# Design review of a nanobody against an XRE family transcriptional regulator

Target, an XRE family transcriptional regulator: MVKATSITNSIRGLRFEHGEMTQADLARQVGVTRQTIIAIEQGRYSPSLEVAFQIARVFNRPLDEVFQYPAGPTPPASPAPPTPGGRS

Starting nanobody, numbered sequentially along the chain: QVQLVESGGGSVQAGGSLRLSCAASGYTDDIATMAWFRQAPGKGDERVAVIDTLGGGTNYADSVKGRFTISQDNAKNTVYLQMNSLKPEDTALYYCASRSDSSYSPTDYNWGQGTQVTVSS

A model of the two together, with the target as the first chain:
Amino acid sequence: MVKATSITNSIRGLRFEHGEMTQADLARQVGVTRQTIIAIEQGRYSPSLEVAFQIARVFNRPLDEVFQYPAGPTPPASPAPPTPGGRS
Amino acid sequence: QVQLVESGGGSVQAGGSLRLSCAASGYTDDIATMAWFRQAPGKGDERVAVIDTLGGGTNYADSVKGRFTISQDNAKNTVYLQMNSLKPEDTALYYCASRSDSSYSPTDYNWGQGTQVTVSS
């Protein structure tokens, strides 16, 4: 039973921008099956870190432009830097 | 196998407009992109427009940017080429083409029969 992942991706849009690359072509370039690319694109499979970097390398993009993880709660704000008259 | 049928070609004076249609049938579930190509007499094929059938992204040849628009219907089985501000150099046989997500090559298209567009000055 394959678990869905919360990781999202921009792979289909990036493939289109890169010469209208097909799933089969991306799979060949990365060394995985087309079924693996389908599962990654659909969010049914989280790739290994190495495969994720290999995919990003095909598009010449940083990893976080290809794959995204949902933002967590906003961290508490750090104290503001001093401004004239602003800090007690 | 995907079957592609073009329609909407014809003769028009320069400055006029035409809308081409391409209906896809058969095994259409695996189509990644659909495109319009043209072949003018004595010239090779030129891809004038392409659409990503799921994502909706498009690209155009520089020769037609701003004048031609590719679009698709809600069922994604019909693709259109709206051609405005037509010029005599747009005279060509226009082909619809589809490309499967299982293809490894940018030239591995399934082709329609073509529809003639003639633009007189």

All structures and outcomes here came from computed predictions of the interface, not from measurements.

## Serine 102 to tryptophan

Changing serine 102 to tryptophan in the binder's CDR3 reduced predicted binding. Neither this variant nor the starting design could be placed reliably on the target, so no contacts explained the drop. The starting design remained the running best.

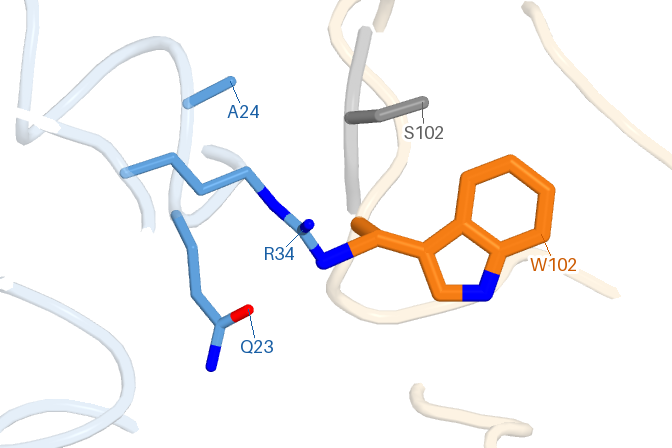
Serine 102 to tryptophan, with the old side chain gray, the new one orange, and target Gln23, Ala24 and Arg34 blue. Only one of the repeated predictions is pictured each time, with dashes for its possible hydrogen bonds; the description keeps to bonds found in a majority of the models.

## Aspartate 101 to glutamate

The CDR3 edit of aspartate 101 to glutamate greatly improved predicted binding and was carried forward. A well-defined complex emerged, in which Glu101 formed salt bridges with target Arg12 and Arg15. It also lay against target Gln23 and hydrogen-bonded to its backbone, while its own main chain bonded to those of Gln23 and Ala24. Since the charge was unchanged, the extra methylene probably positioned the carboxylate better among these helical residues.

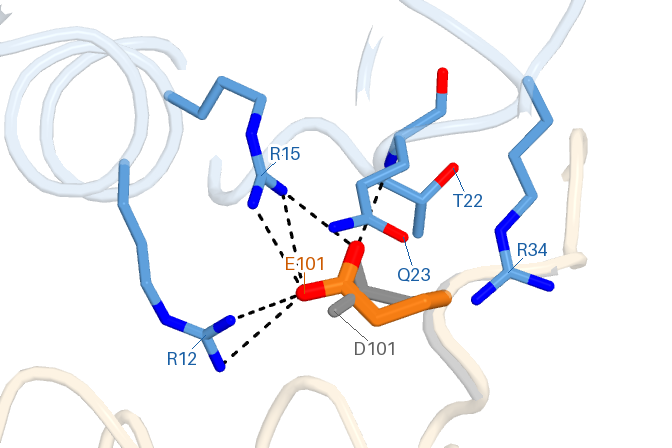
Aspartate 101 to glutamate, with target Arg12, Arg15, Thr22, Gln23 and Arg34.

## Glycine 55 to aspartate and glutamate 101 to aspartate

A variant combining glycine 55 to aspartate in CDR2 with glutamate 101 to aspartate underperformed the running best by a wide margin in silico. Gly55 had only grazed target Arg12, whereas Glu101 had paired with both Arg12 and Arg15. The binder's placement became uncertain again. Reversing the previous gain was the likely cause, though the effect of Asp55 was not isolated.

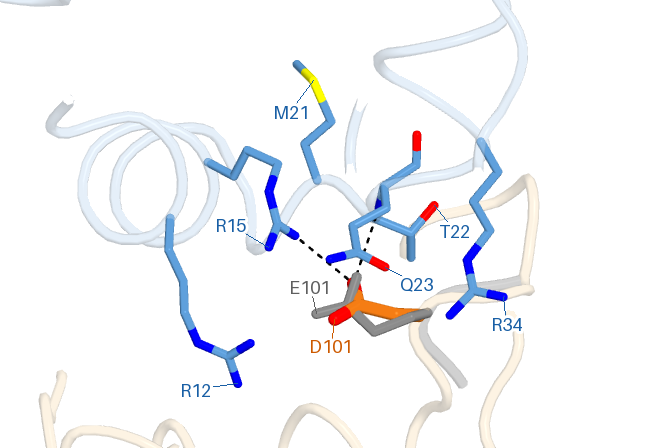
Glutamate 101 to aspartate, with target residues including Arg12, Arg15 and Gln23.

## Threonine 58 to serine

Predicted binding was essentially unchanged by threonine 58 to serine in CDR2. Both side chains made only glancing contact with target Phe16, suggesting that the methyl group contributed little. The running best kept Thr58.

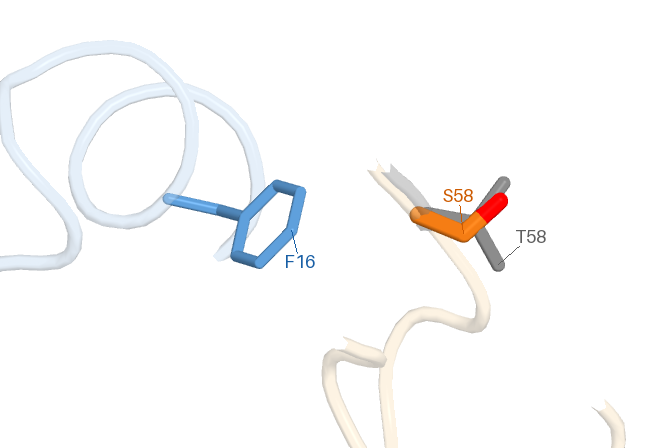
Threonine 58 to serine, beside target Phe16.

## Aspartate 52 to valine

The calculation strongly disfavored aspartate 52 to valine. This CDR2 aspartate had rested against target Arg12 and Phe16 and formed a salt bridge with the arginine. With valine, no dependable complex emerged. A branched hydrocarbon might suit Phe16, but it could not replace the charge pair, which probably explained the loss.

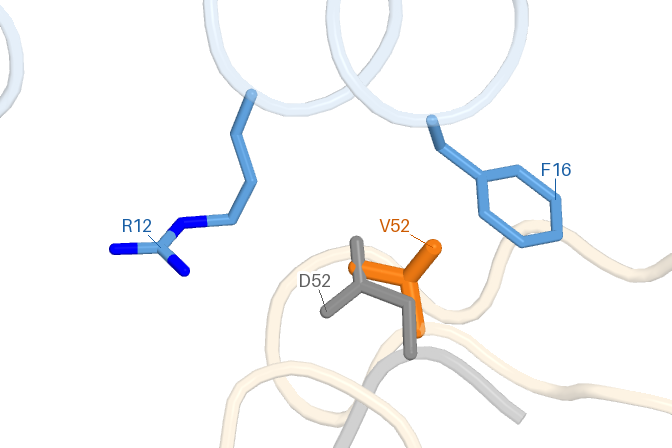
Aspartate 52 to valine, with target Arg12 and Phe16.

## Arginine 99 to glutamine

With arginine 99 to glutamine in CDR3, the nanobody was predicted to bind far more weakly. Arg99 had hydrogen-bonded to the backbone of Glu20 in a target loop, and the variant could not be positioned with confidence. Glutamine can also donate hydrogen bonds, so arginine's length or positive charge may have mattered.

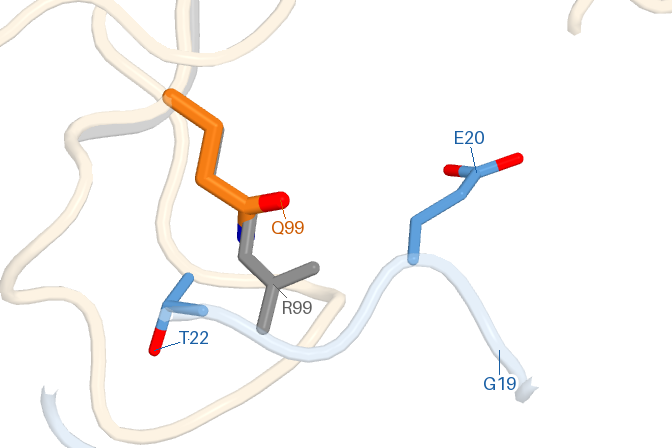
Arginine 99 to glutamine, overlaid on the earlier design's pose, with target Gly19, Glu20 and Thr22.

## Alanine 32 to tyrosine and leucine 54 to isoleucine

Together, alanine 32 to tyrosine in CDR1 and leucine 54 to isoleucine in CDR2 improved predicted binding, and both entered the running best. Ala32 had hydrogen-bonded through its backbone to target Arg12. Tyr32 instead lay across target Arg15, Glu20, Met21 and Thr22 and hydrogen-bonded to the backbones of Phe16 and Met21. Ile54 leaned on target Arg12, as leucine had. The tyrosine changed the contacts more visibly, but neither edit could be credited alone.

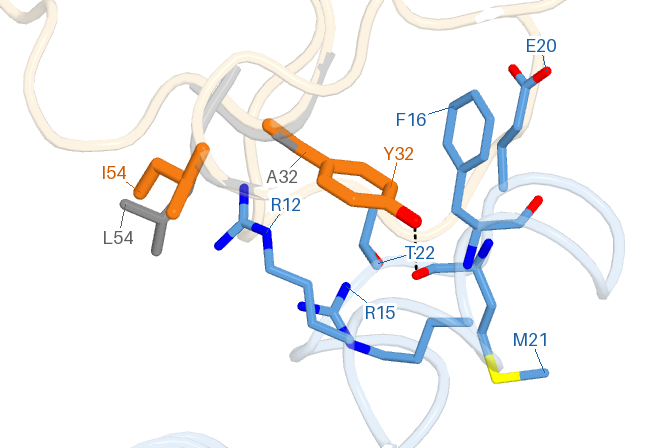
Alanine 32 to tyrosine and leucine 54 to isoleucine, with target Arg12, Arg15, Phe16, Glu20, Met21 and Thr22.

## Tyrosine 32 to alanine and glutamate 101 to aspartate

Pairing tyrosine 32 to alanine with glutamate 101 to aspartate sharply reduced predicted binding. Ala32 gave up the ring's contacts and merely brushed target Arg12, while binder Thr33 and Arg99 settled against target Glu20. Asp101 kept the same kinds of contact as glutamate, salt bridges included. The shorter acid could therefore reach the site, and any penalty from it was presumably a matter of geometry. This variant did not separate the two edits.

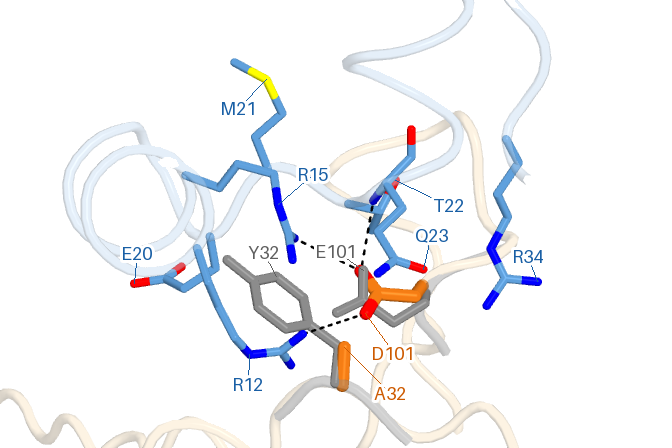
Tyrosine 32 to alanine and glutamate 101 to aspartate, with target residues including Arg12, Arg15, Glu20 and Gln23.

## Glutamate 101 to proline

Glutamate 101 to proline was heavily disfavored by the calculation. The network around target Arg12, Arg15, Gln23 and Ala24 gave way to an unresolved binding mode. Proline has neither a carboxylate nor a backbone amide hydrogen, so it plausibly disrupted both the salt bridges and the main-chain pairing.

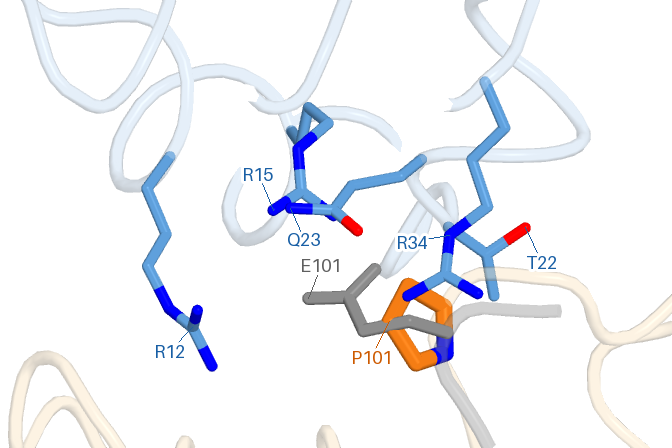
Glutamate 101 to proline, overlaid on the earlier design's pose, with target residues including Arg12, Arg15 and Gln23.

## Glycine 57 to tryptophan

The variant carrying glycine 57 to tryptophan in CDR2 outperformed the running best in silico and replaced it. Glycine had scarcely reached target Phe16, whereas Trp57 covered Arg12, Gly13 and Phe16 along the target helix. The absence of a side chain on Gly13 probably left room for the broad indole to lie between the larger residues.

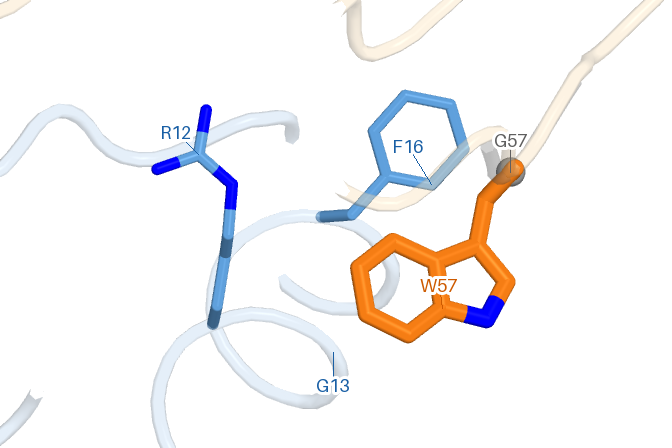
Glycine 57 to tryptophan, with target Arg12, Gly13 and Phe16.

## Tyrosine 104 to isoleucine

Changing tyrosine 104 to isoleucine in CDR3 gave a variant predicted to bind more tightly, which became the running best. Tyrosine had contacted target Ala24 and Arg28, while isoleucine retained only Ala24. A compact aliphatic group may have suited the alanine's methyl, but the contacts alone did not explain the gain.

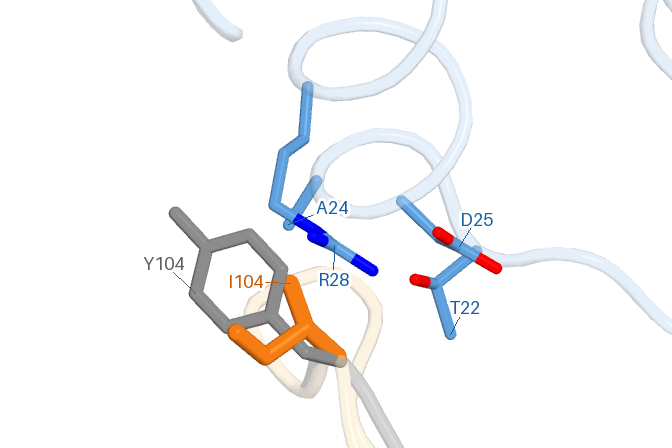
Tyrosine 104 to isoleucine, with target Thr22, Ala24, Asp25 and Arg28.

## Asparagine 59 to aspartate

Asparagine 59 to aspartate in CDR2 left predicted binding about the same and was not kept. Asn59 had rested on target Phe16, whereas Asp59 brought a negative charge near target Glu20. The expected repulsion carried no evident cost, and the added acid found no positive partner.

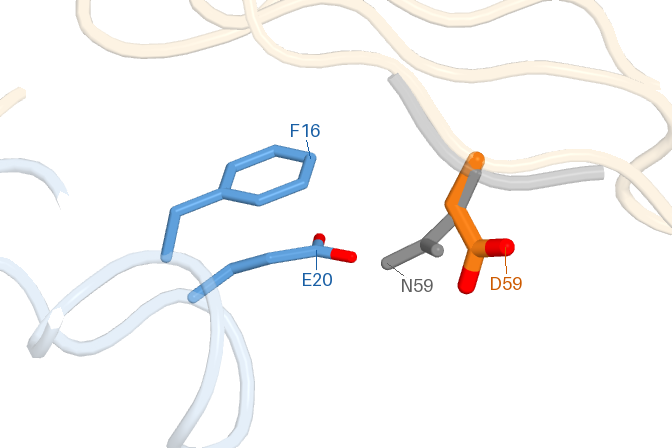
Asparagine 59 to aspartate, with target Phe16 and Glu20.

## Valine 50 to tyrosine

Predicted binding was reduced by valine 50 to tyrosine in CDR2. Both residues sat against target Phe16 and Glu20, and tyrosine added a hydrogen bond to Glu20. That bond may have been outweighed by crowding or by the cost of stripping water from the carboxylate. Val50 stayed.

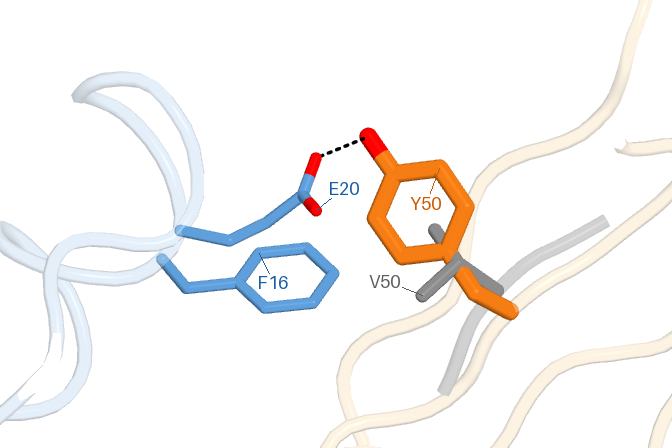
Valine 50 to tyrosine, with target Phe16 and Glu20.

## Arginine 99 to glycine

The arginine 99 to glycine variant severely underperformed in silico. It lacked the side chain that had bonded to the backbone of target Glu20, and its position on the target was no longer reliable. Glycine may also have loosened CDR3, but the similar result with glutamine pointed to a need for arginine's reach or charge.

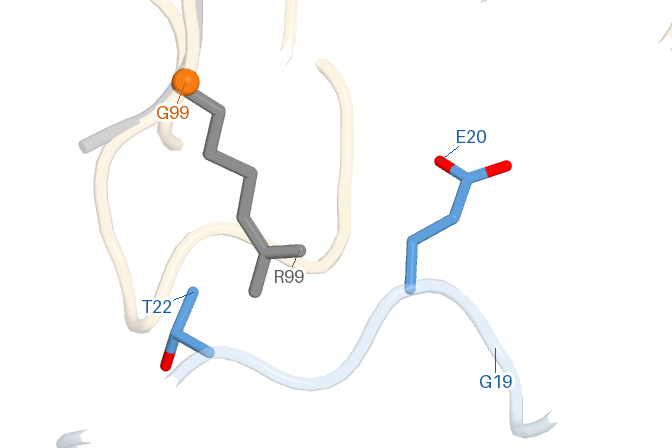
Arginine 99 to glycine, overlaid on the earlier design's pose, with target Gly19, Glu20 and Thr22.

## Aspartate 30 to serine

The calculation had no clear preference on aspartate 30 to serine in CDR1, and Asp30 remained. A salt bridge with target Arg34 dwindled to a faint contact, while binder Ile104 picked up target Asp25. Either the bridge was worth little or the new packing offset its loss.

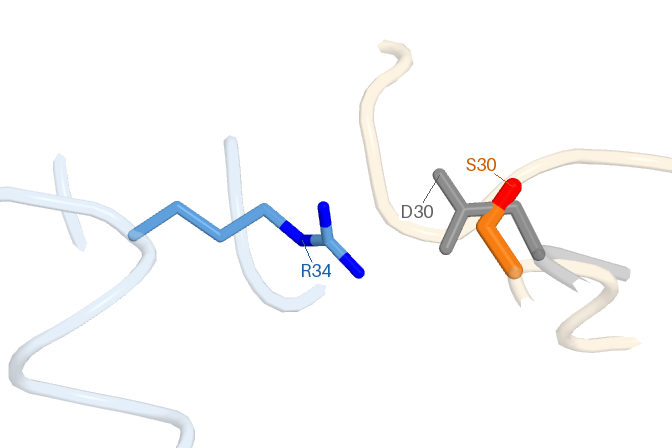
Aspartate 30 to serine, beside target Arg34.

## Tyrosine 32 to alanine

Made alone, tyrosine 32 to alanine left predicted binding effectively unchanged. The ring's extensive packing and hydrogen bonds were replaced by a bond from the binder's backbone to target Arg12. Binder Thr33 gained contact with target Glu20, and binder Ile104 with target Arg28, perhaps in compensation. Tyr32 was retained, but its dispensability suggested that Asp101 had driven the loss when those two positions changed together. That inference was tentative, because the binder had since acquired Trp57 and Ile104.

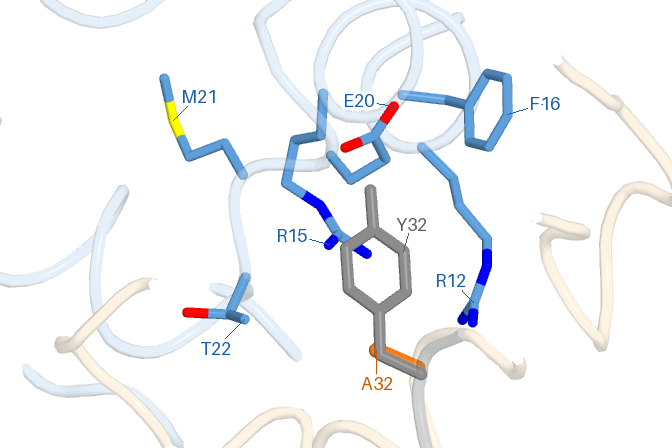
Tyrosine 32 to alanine, with target Arg12, Arg15, Phe16, Glu20, Met21 and Thr22.

## Serine 102 to aspartate

Serine 102 to aspartate performed on a par with the running best in silico and was not adopted. Serine had skimmed target Ala24 and Arg34. Aspartate pressed more closely against Arg34 but formed no salt bridge, which may explain why the complementary charge brought no benefit.

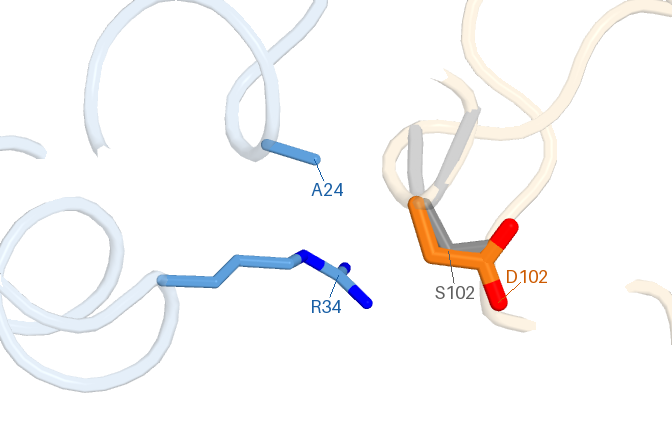
Serine 102 to aspartate, with target Ala24 and Arg34.

## Serine 102 to proline

With serine 102 to proline, the nanobody was predicted to bind much more weakly. Proline also made fuller contact with target Arg34, but CDR1 lost interactions: binder Asp30 no longer paired with that arginine, and binder Tyr32 lost its hydrogen bond to target Phe16 and its contact with Met21. Both CDR1 side chains had been individually replaceable, so these losses may have reflected a wider distortion imposed by proline's rigid ring beside binder Glu101.

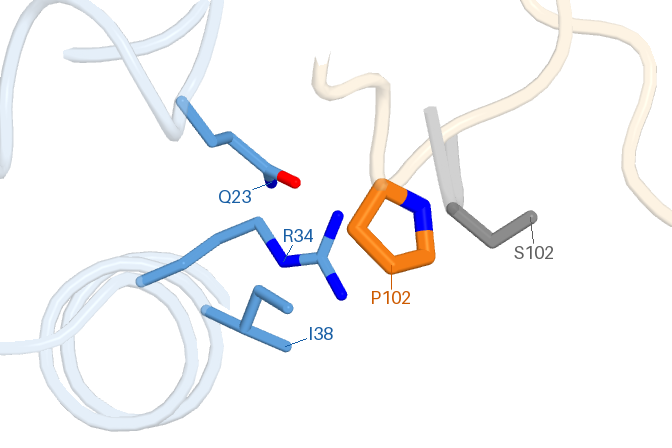
Serine 102 to proline, with the old binder overlaid on the new pose, near target Gln23, Arg34 and Ile38.

## Tyrosine 32 to serine

Predicted binding held roughly steady after tyrosine 32 to serine. Like alanine, serine traded the ring's contacts for a main-chain hydrogen bond to target Arg12, while binder Thr33 met target Glu20. A small residue again appeared sufficient, but offered no advantage, and Tyr32 stayed.

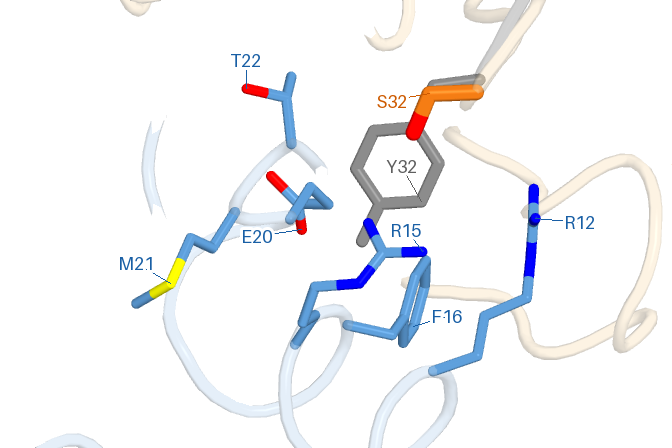
Tyrosine 32 to serine, with target Arg12, Arg15, Phe16, Glu20, Met21 and Thr22.

## The final design and what the predictions favored

The best design overall was: QVQLVESGGGSVQAGGSLRLSCAASGYTDDIYTMAWFRQAPGKGDERVAVIDTIGGWTNYADSVKGRFTISQDNAKNTVYLQMNSLKPEDTALYYCASRSESSISPTDYNWGQGTQVTVSS

It carried alanine 32 to tyrosine, leucine 54 to isoleucine, glycine 57 to tryptophan, aspartate 101 to glutamate and tyrosine 104 to isoleucine. Its predicted binding was greatly improved over the start, and its interface was modelled with confidence.

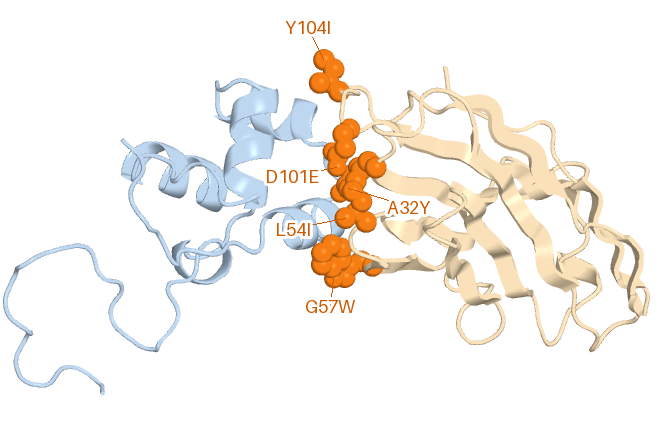
The final complex, with the target pale blue, the binder pale orange and side chains that differ from the start as orange spheres.

Above all, the predictions favored precisely placed charges on the binder: glutamate at 101 for target Arg12 and Arg15, aspartate at 52 for Arg12, and arginine at 99 for the backbone of Glu20. The binder's framework Arg47 also formed a salt bridge with target Glu20, and the backbone of binder Ser103 bonded to target Thr22, although neither position was varied.

Around this polar core, the calculation preferred packing matched to the local surface: a broad aromatic at binder position 57 over target Gly13 and Phe16, and compact aliphatic residues rather than tyrosine at 50 and 104. Binder Ile54 was never assessed alone. Position 32 accepted tyrosine, alanine or serine in the final background, and the single edits at 30, 58 and 59 made little difference.

The predictions argued against shortening the binder's Glu101, replacing its Asp52 or Arg99 with neutral residues, or placing proline at 101 or 102. Tryptophan at 102 was also disfavored, though only in the starting design. Additional contacts alone were an unreliable guide to tighter predicted binding.